The starting design is a 94-residue minibinder modelled against a Sushi domain-containing protein from Mytilus, with its first and fourth helices resting on the target.

Target: MTVSTKDKFVGDTGILDCSAGYSLVGNASITCLESGQWSPIRAICVPDDLRTSVHDFRGSKYTFVFTDKTIVEAKEYCLSMCGTLVEINNKEENQFIYSVLQERDFTTNSINIGLESRNGINFEWQSQNTTVSNMFDDWAVREPRFIEVDSCVYISVLKWYPARRDDCVFSPYPFICESR

Starting design: DAIAALAAQLSRALPREVRRLGDAGALLEKIEAAARASPEEQAEMLAEIGEELIERAGGRLPTRLEHFLDDFEEATKSDSPSVRAFRRRRRRRR

Structure prediction before any mutation:
Amino acid sequence: MTVSTKDKFVGDTGILDCSAGYSLVGNASITCLESGQWSPIRAICVPDDLRTSVHDFRGSKYTFVFTDKTIVEAKEYCLSMCGTLVEINNKEENQFIYSVLQERDFTTNSINIGLESRNGINFEWQSQNTTVSNMFDDWAVREPRFIEVDSCVYISVLKWYPARRDDCVFSPYPFICESR
Amino acid sequence: DAIAALAAQLSRALPREVRRLGDAGALLEKIEAAARASPEEQAEMLAEIGEELIERAGGRLPTRLEHFLDDFEEATKSDSPSVRAFRRRRRRRR
């Protein structure tokens, strides 16, 4: 990652850029602070390869990461681009995500999303910002089962499945980040 | 074919969960063989693999493997000795 700027004075902005073969995801701007140092970096360089796919849909940016991370590592990765694990709030968003998985021939694999249970009873999105009392879902038949504290959710065979805490914590899987 | 899809899922998506059960080399070979087997053989092969997964877990099977076994049990129409043995073992686990 490189910085380009005309001058380095306090208040000046720099533009972050990635080496060839990488795409910038997150905030490309940094500022020269009063200390003479750059402000904290809030972006990452994502490889332009089969392991990562970046898509825009209805004002959000979706980063499909086909490299394996545990749920905790995945949250940190998404945060590094000013994002979260994906929140699926409606049918159109869900269908878009499914279409990408189908195009990538990834429907039989598991990919983690941003739904989790903090209390072992209900699932909540990380933001907990639902504008409707009836949240959209696409659970597989008879799901969700095996709910416990820190259960997470994955997509497989174009349906949602819960996973117990141990699976989420110890089993690294692909995941999807959502950022603005 | 539902059984063929399940065999493919097990071989493609779930090897990491199988490795979590330990010493999985031979079991992973059986899984790969099942994915390439004829439809006539797949249900019996998956039933035998399913029993081995339950045995190796010793108690609590990883969630994704639980879901796989439930889907297999529901999808299979076979009444072979291997499938009957699998269903008996599955019921005892529960």

On binder helix 1, R12, R16 and R20 pair with the target's D105, D68 and D167. Helix 4 sets R64 and H67 among the target's aromatic rings, while its D70 and E74 meet target R145 and R142. Structures and effects on binding are all computed, not measured, and each verdict reflects how a prediction model judges the interface.

The first candidate changes A to K at position 13, where the helix 1 alanine lies against target N109. The calculation disfavors it. No reliable placement emerges, perhaps because a long, charged side chain fits poorly so near the target loop.

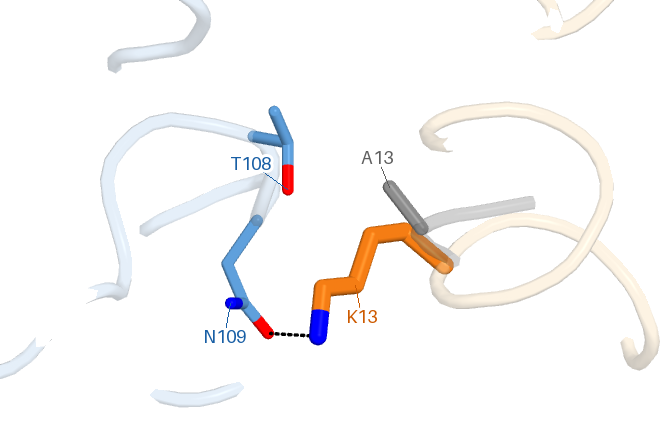
A to K at position 13 beside target T108 and N109, with the old side chain gray, the new one orange and target residues blue. Dashes in these pictures mark polar contacts in a single prediction; some don't hold up in repeat predictions, and the text doesn't count them.

On helix 4, T63 touches target A163 and hydrogen-bonds to target D167 and the R164 backbone. For T to F at position 63, the predicted effect is negative. The binding geometry becomes uncertain; phenylalanine has no hydroxyl and probably crowds this polar site.

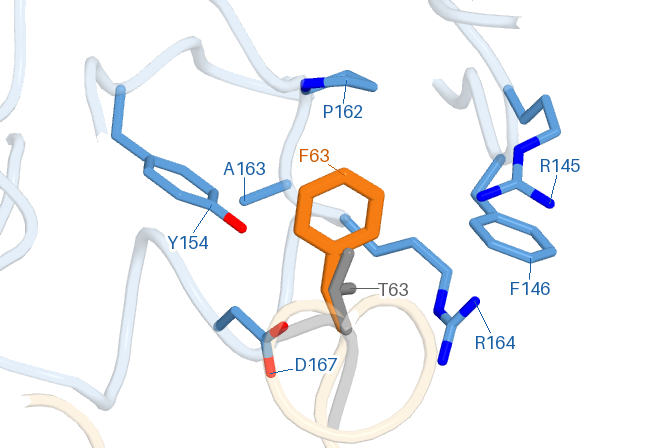
T to F at position 63, overlaid on the earlier pose, near target A163, R164 and D167.

E to R at position 17 replaces a helix 1 glutamate that hydrogen-bonds to target S171 and Y173 but sits near the like-charged D167. The edit is predicted to weaken binding. The model settles on no clear arrangement, suggesting that those hydrogen bonds matter more than relief of the repulsion.

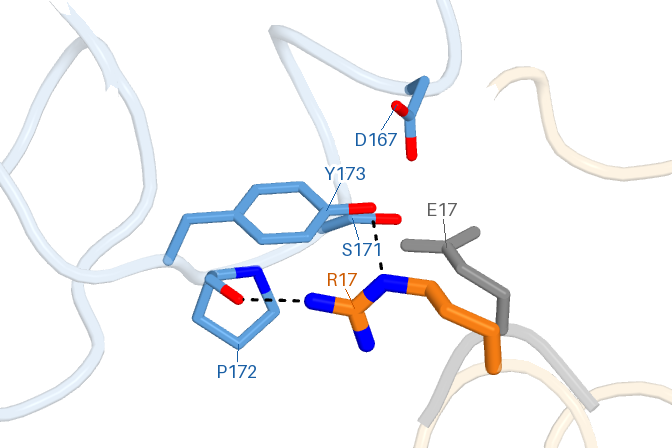
E to R at position 17, with target D167, S171 and Y173.

Two edits come together: R to Y at position 20 and D to E at position 70. The arginine engages target D167 and S171, and the aspartate pairs with target R145. This candidate is disfavored and has no dependable pose. Losing the arginine's salt bridge is a plausible cause, though the edits cannot be separated.

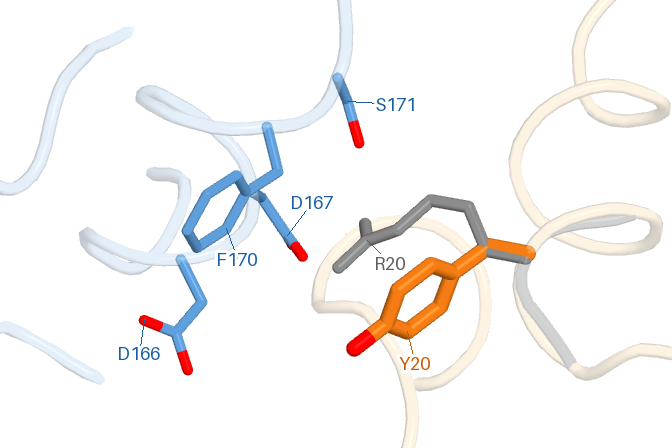
R to Y at position 20, overlaid on the earlier pose, near target D167, F170 and S171.

Binder R64 lies against target Y154 and Y173 and hydrogen-bonds to S110 and N112. Changing R to M at position 64 has a negative predicted effect. Docking is unresolved, and a flexible, nonpolar chain may be a poor match for tyrosines bordered by polar groups.

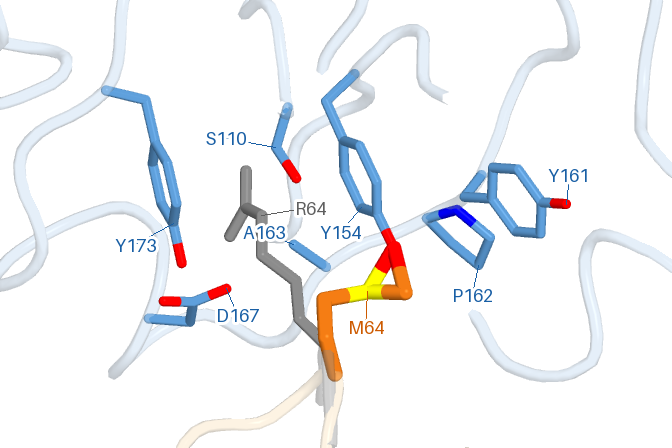
R to M at position 64, among target S110, Y154 and Y173.

H to L at position 67 replaces a ring that nestles against target F146, Y161 and P162 and hydrogen-bonds to Y154. Binding is expected to weaken. The binder is no longer placed with confidence, probably because leucine supplies neither a flat face nor a polar atom for that bond.

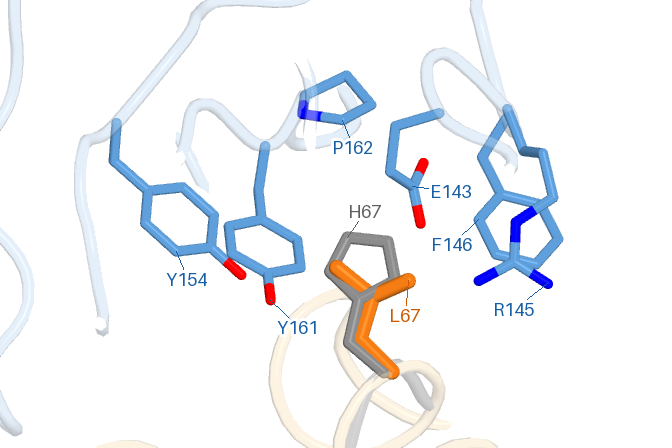
H to L at position 67, overlaid on the earlier pose, with target F146, Y154, Y161 and P162.

Another candidate makes E to N at position 17, exchanging the glutamate that reaches target S171 and Y173. It is disfavored by the calculation, which yields no trustworthy contacts. With both a neutral and a positive replacement faring worse, glutamate's reach and acceptor oxygens seem important.

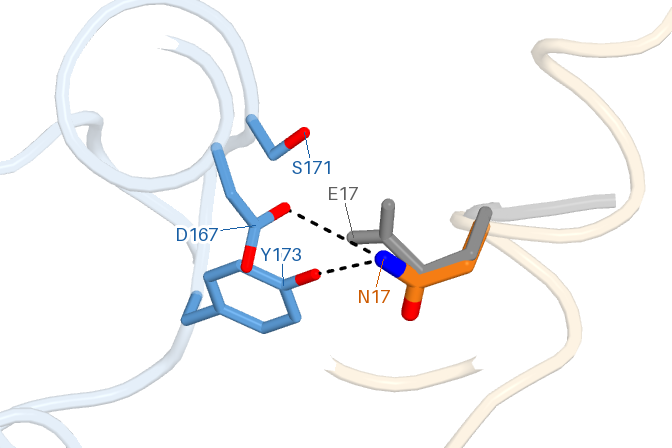
E to N at position 17, beside target D167, S171 and Y173.

On helix 1, A to L at position 5 accompanies A to S at position 13. The first alanine has no lasting contact, and the second touches target N109. The pair is favored and is carried forward as the best design so far. L5 only grazes target T108, while S13 keeps the N109 contact and adds hydrogen bonds to the target's S110 backbone and, through its own backbone, Y173. Binder R16 now rests on target P172, losing its hydrogen bond there and its packing with Y173. The serine's bonds may explain the gain, but neither edit is tested alone.

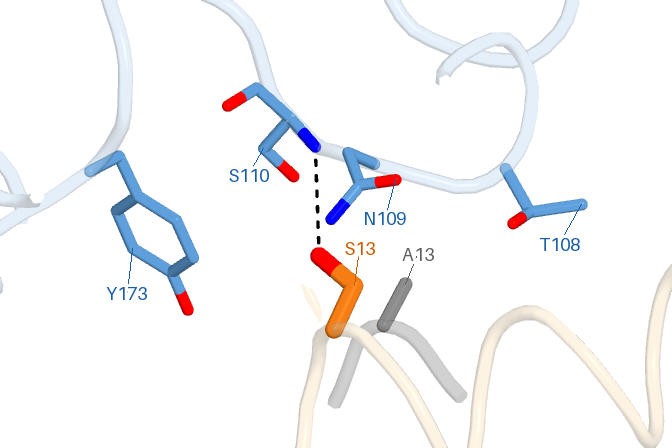
A to S at position 13, with target N109, S110 and Y173.

T to S at position 63 removes a methyl group from the threonine beside target A163, R164 and D167. The predicted effect is strongly positive, making this the best design so far. Serine keeps the hydrogen bonds to D167 and the R164 backbone and now also packs against D167, while binder R16 regains its bond to the target P172 backbone. Given the phenylalanine result, the site appears to suit a hydroxyl with minimal bulk.

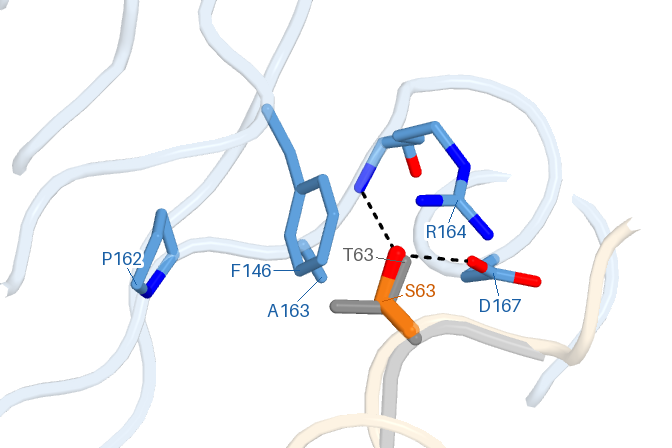
T to S at position 63, beside target A163, R164 and D167.

In a binder loop, R60 leans on target R164 despite their shared charge. R to K at position 60 leaves predicted binding essentially unchanged and is not kept. Lysine makes no persistent contact, so lost packing and eased repulsion may cancel.

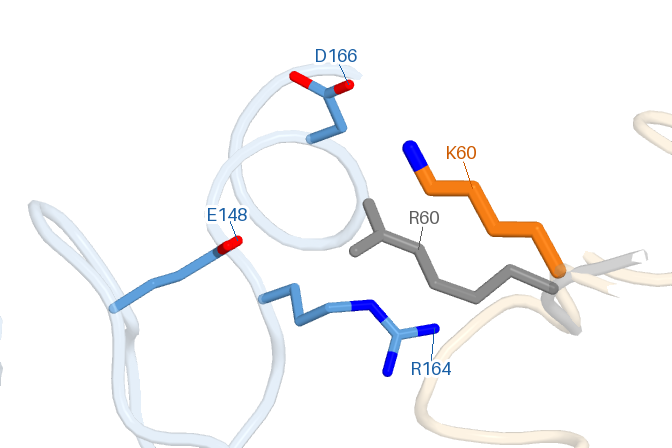
R to K at position 60, with target E148, R164 and D166.

L to K at position 14 alters a helix 1 leucine that only brushes target Y173. The calculation strongly disfavors it. Lysine brushes the same ring, but binder S13 and R64 lose their hydrogen bonds to target S110, and R16 loses its bond to target P172. The leucine may help position the helices, a role a charged residue would fill poorly.

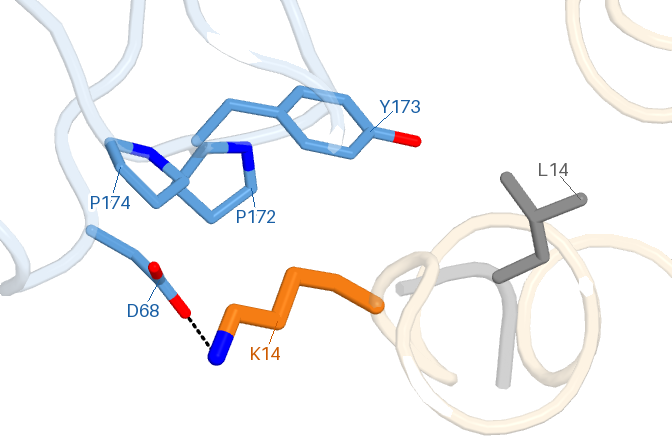
L to K at position 14, near target P172 and Y173.

Binder E74 forms a salt bridge with target R142. With E to A at position 74, the predicted effect is neutral, and the glutamate stays. Alanine loses the bridge, while binder R12 gains a hydrogen bond to the target D105 backbone. The bridge seems to contribute little overall.

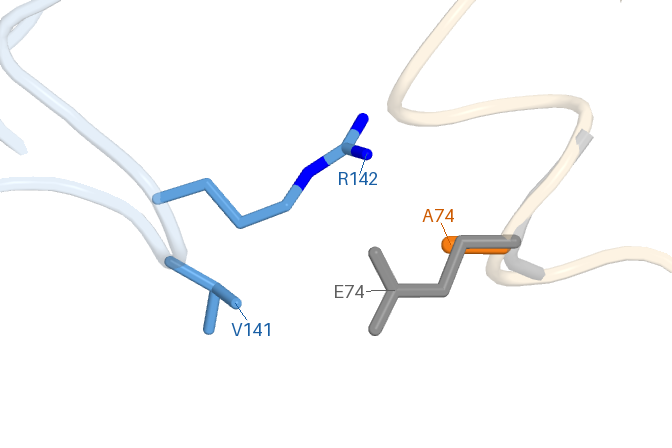
E to A at position 74, with target V141 and R142.

A to V at position 8 enlarges a helix 1 residue touching target T108. The calculation is indifferent, so the edit is not retained. Valine meets the same threonine, and binder S63 picks up contact with target F146, apparently too little to matter.

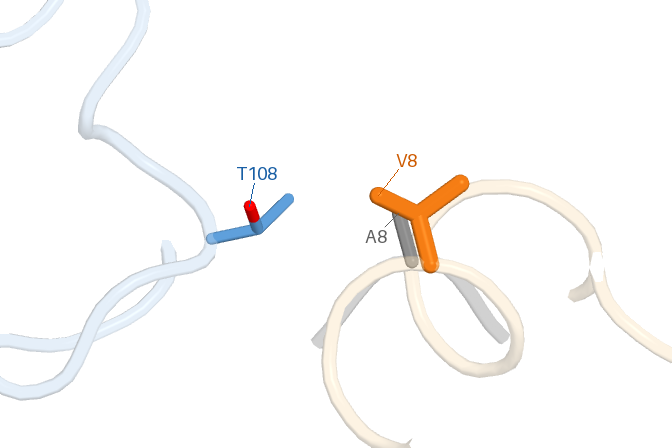
A to V at position 8, beside target T108.

The next candidate combines R to L at position 60, next to target R164, with R to T at position 64, where the arginine contacts target S110, N112, Y154 and Y173. Binding is predicted to weaken sharply. No convincing complex results. Short, branched threonine may fail to cover the tyrosines, although the leucine could share the blame.

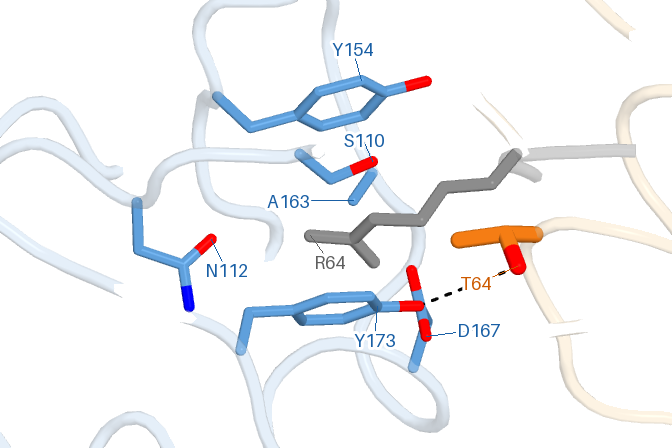
R to T at position 64, among target S110, N112, Y154 and Y173.

L to M at position 14 is paired with L to D at position 61. The first leucine skims target Y173, and the second, in a loop, hydrogen-bonds through its backbone to target R164. The pair is heavily disfavored, leaving the binder's placement in doubt. Aspartate might be repelled by target D167, or either edit might disturb the binder's own packing.

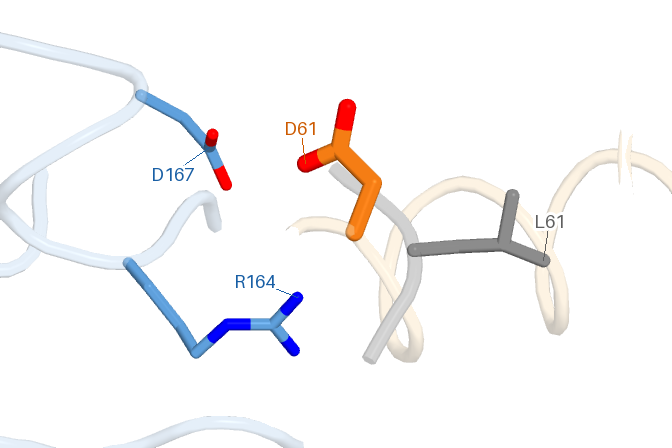
L to D at position 61, overlaid on the earlier pose, with target R164 and D167.

R to H at position 64 exchanges the arginine that spans target Y154 and Y173 and bonds to S110 and N112. The edit is predicted to strengthen binding and is kept. Histidine packs against both tyrosines without either hydrogen bond, so those bonds appear dispensable. A compact, polar ring may fit here better than arginine, methionine or threonine, though the contacts alone do not explain the gain.

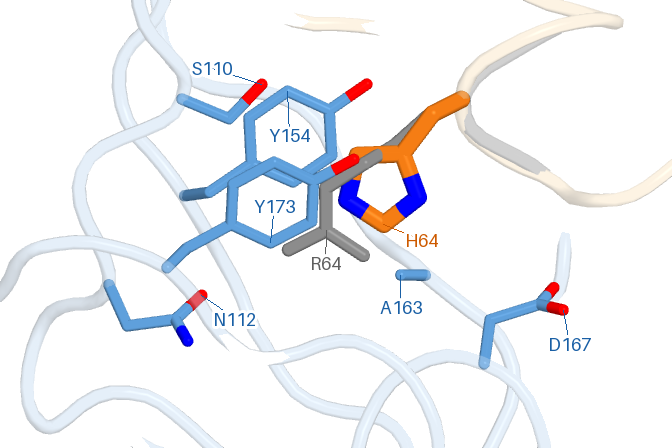
R to H at position 64, among target S110, N112, Y154 and Y173.

The best design overall carries L5, S13, S63 and H64. Its interface is confidently modelled, and the calculation favors it greatly over the start.

Final design: DAIALLAAQLSRSLPREVRRLGDAGALLEKIEAAARASPEEQAEMLAEIGEELIERAGGRLPSHLEHFLDDFEEATKSDSPSVRAFRRRRRRRR

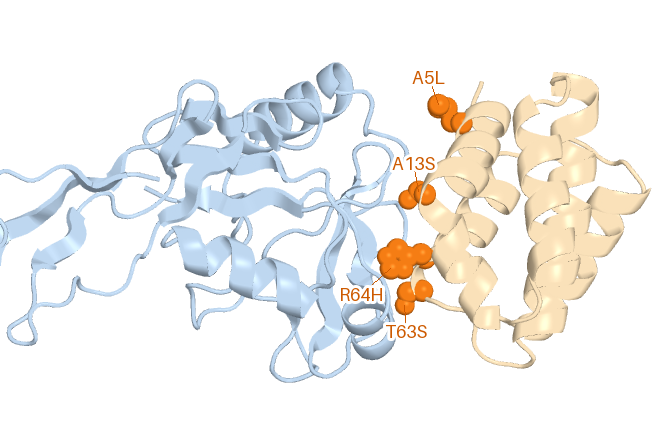
The final complex, with the target pale blue, the binder pale orange and side chains that differ from the start as orange spheres.

Against this target, the predictions favor compact, polar side chains on binder helix 4: serine at 63 to bond with target D167 and the R164 backbone, and histidines at 64 and 67 against the target's aromatic rings. On helix 1, they favor glutamate at 17 for target S171 and Y173, and leucine at 14. Serine at 13, leucine at 5 and arginine at 20 are supported by paired edits, while the salt bridges from R12 and R16 persist but go untested. Positions 8, 60 and 74 tolerate the single edits tried, without benefit. The predictions argue against bulk at 63, lysine at 13 or 14, nonpolar chains at 64 or 67, and giving up the hydrogen bonds at 17 merely to escape a nearby like charge.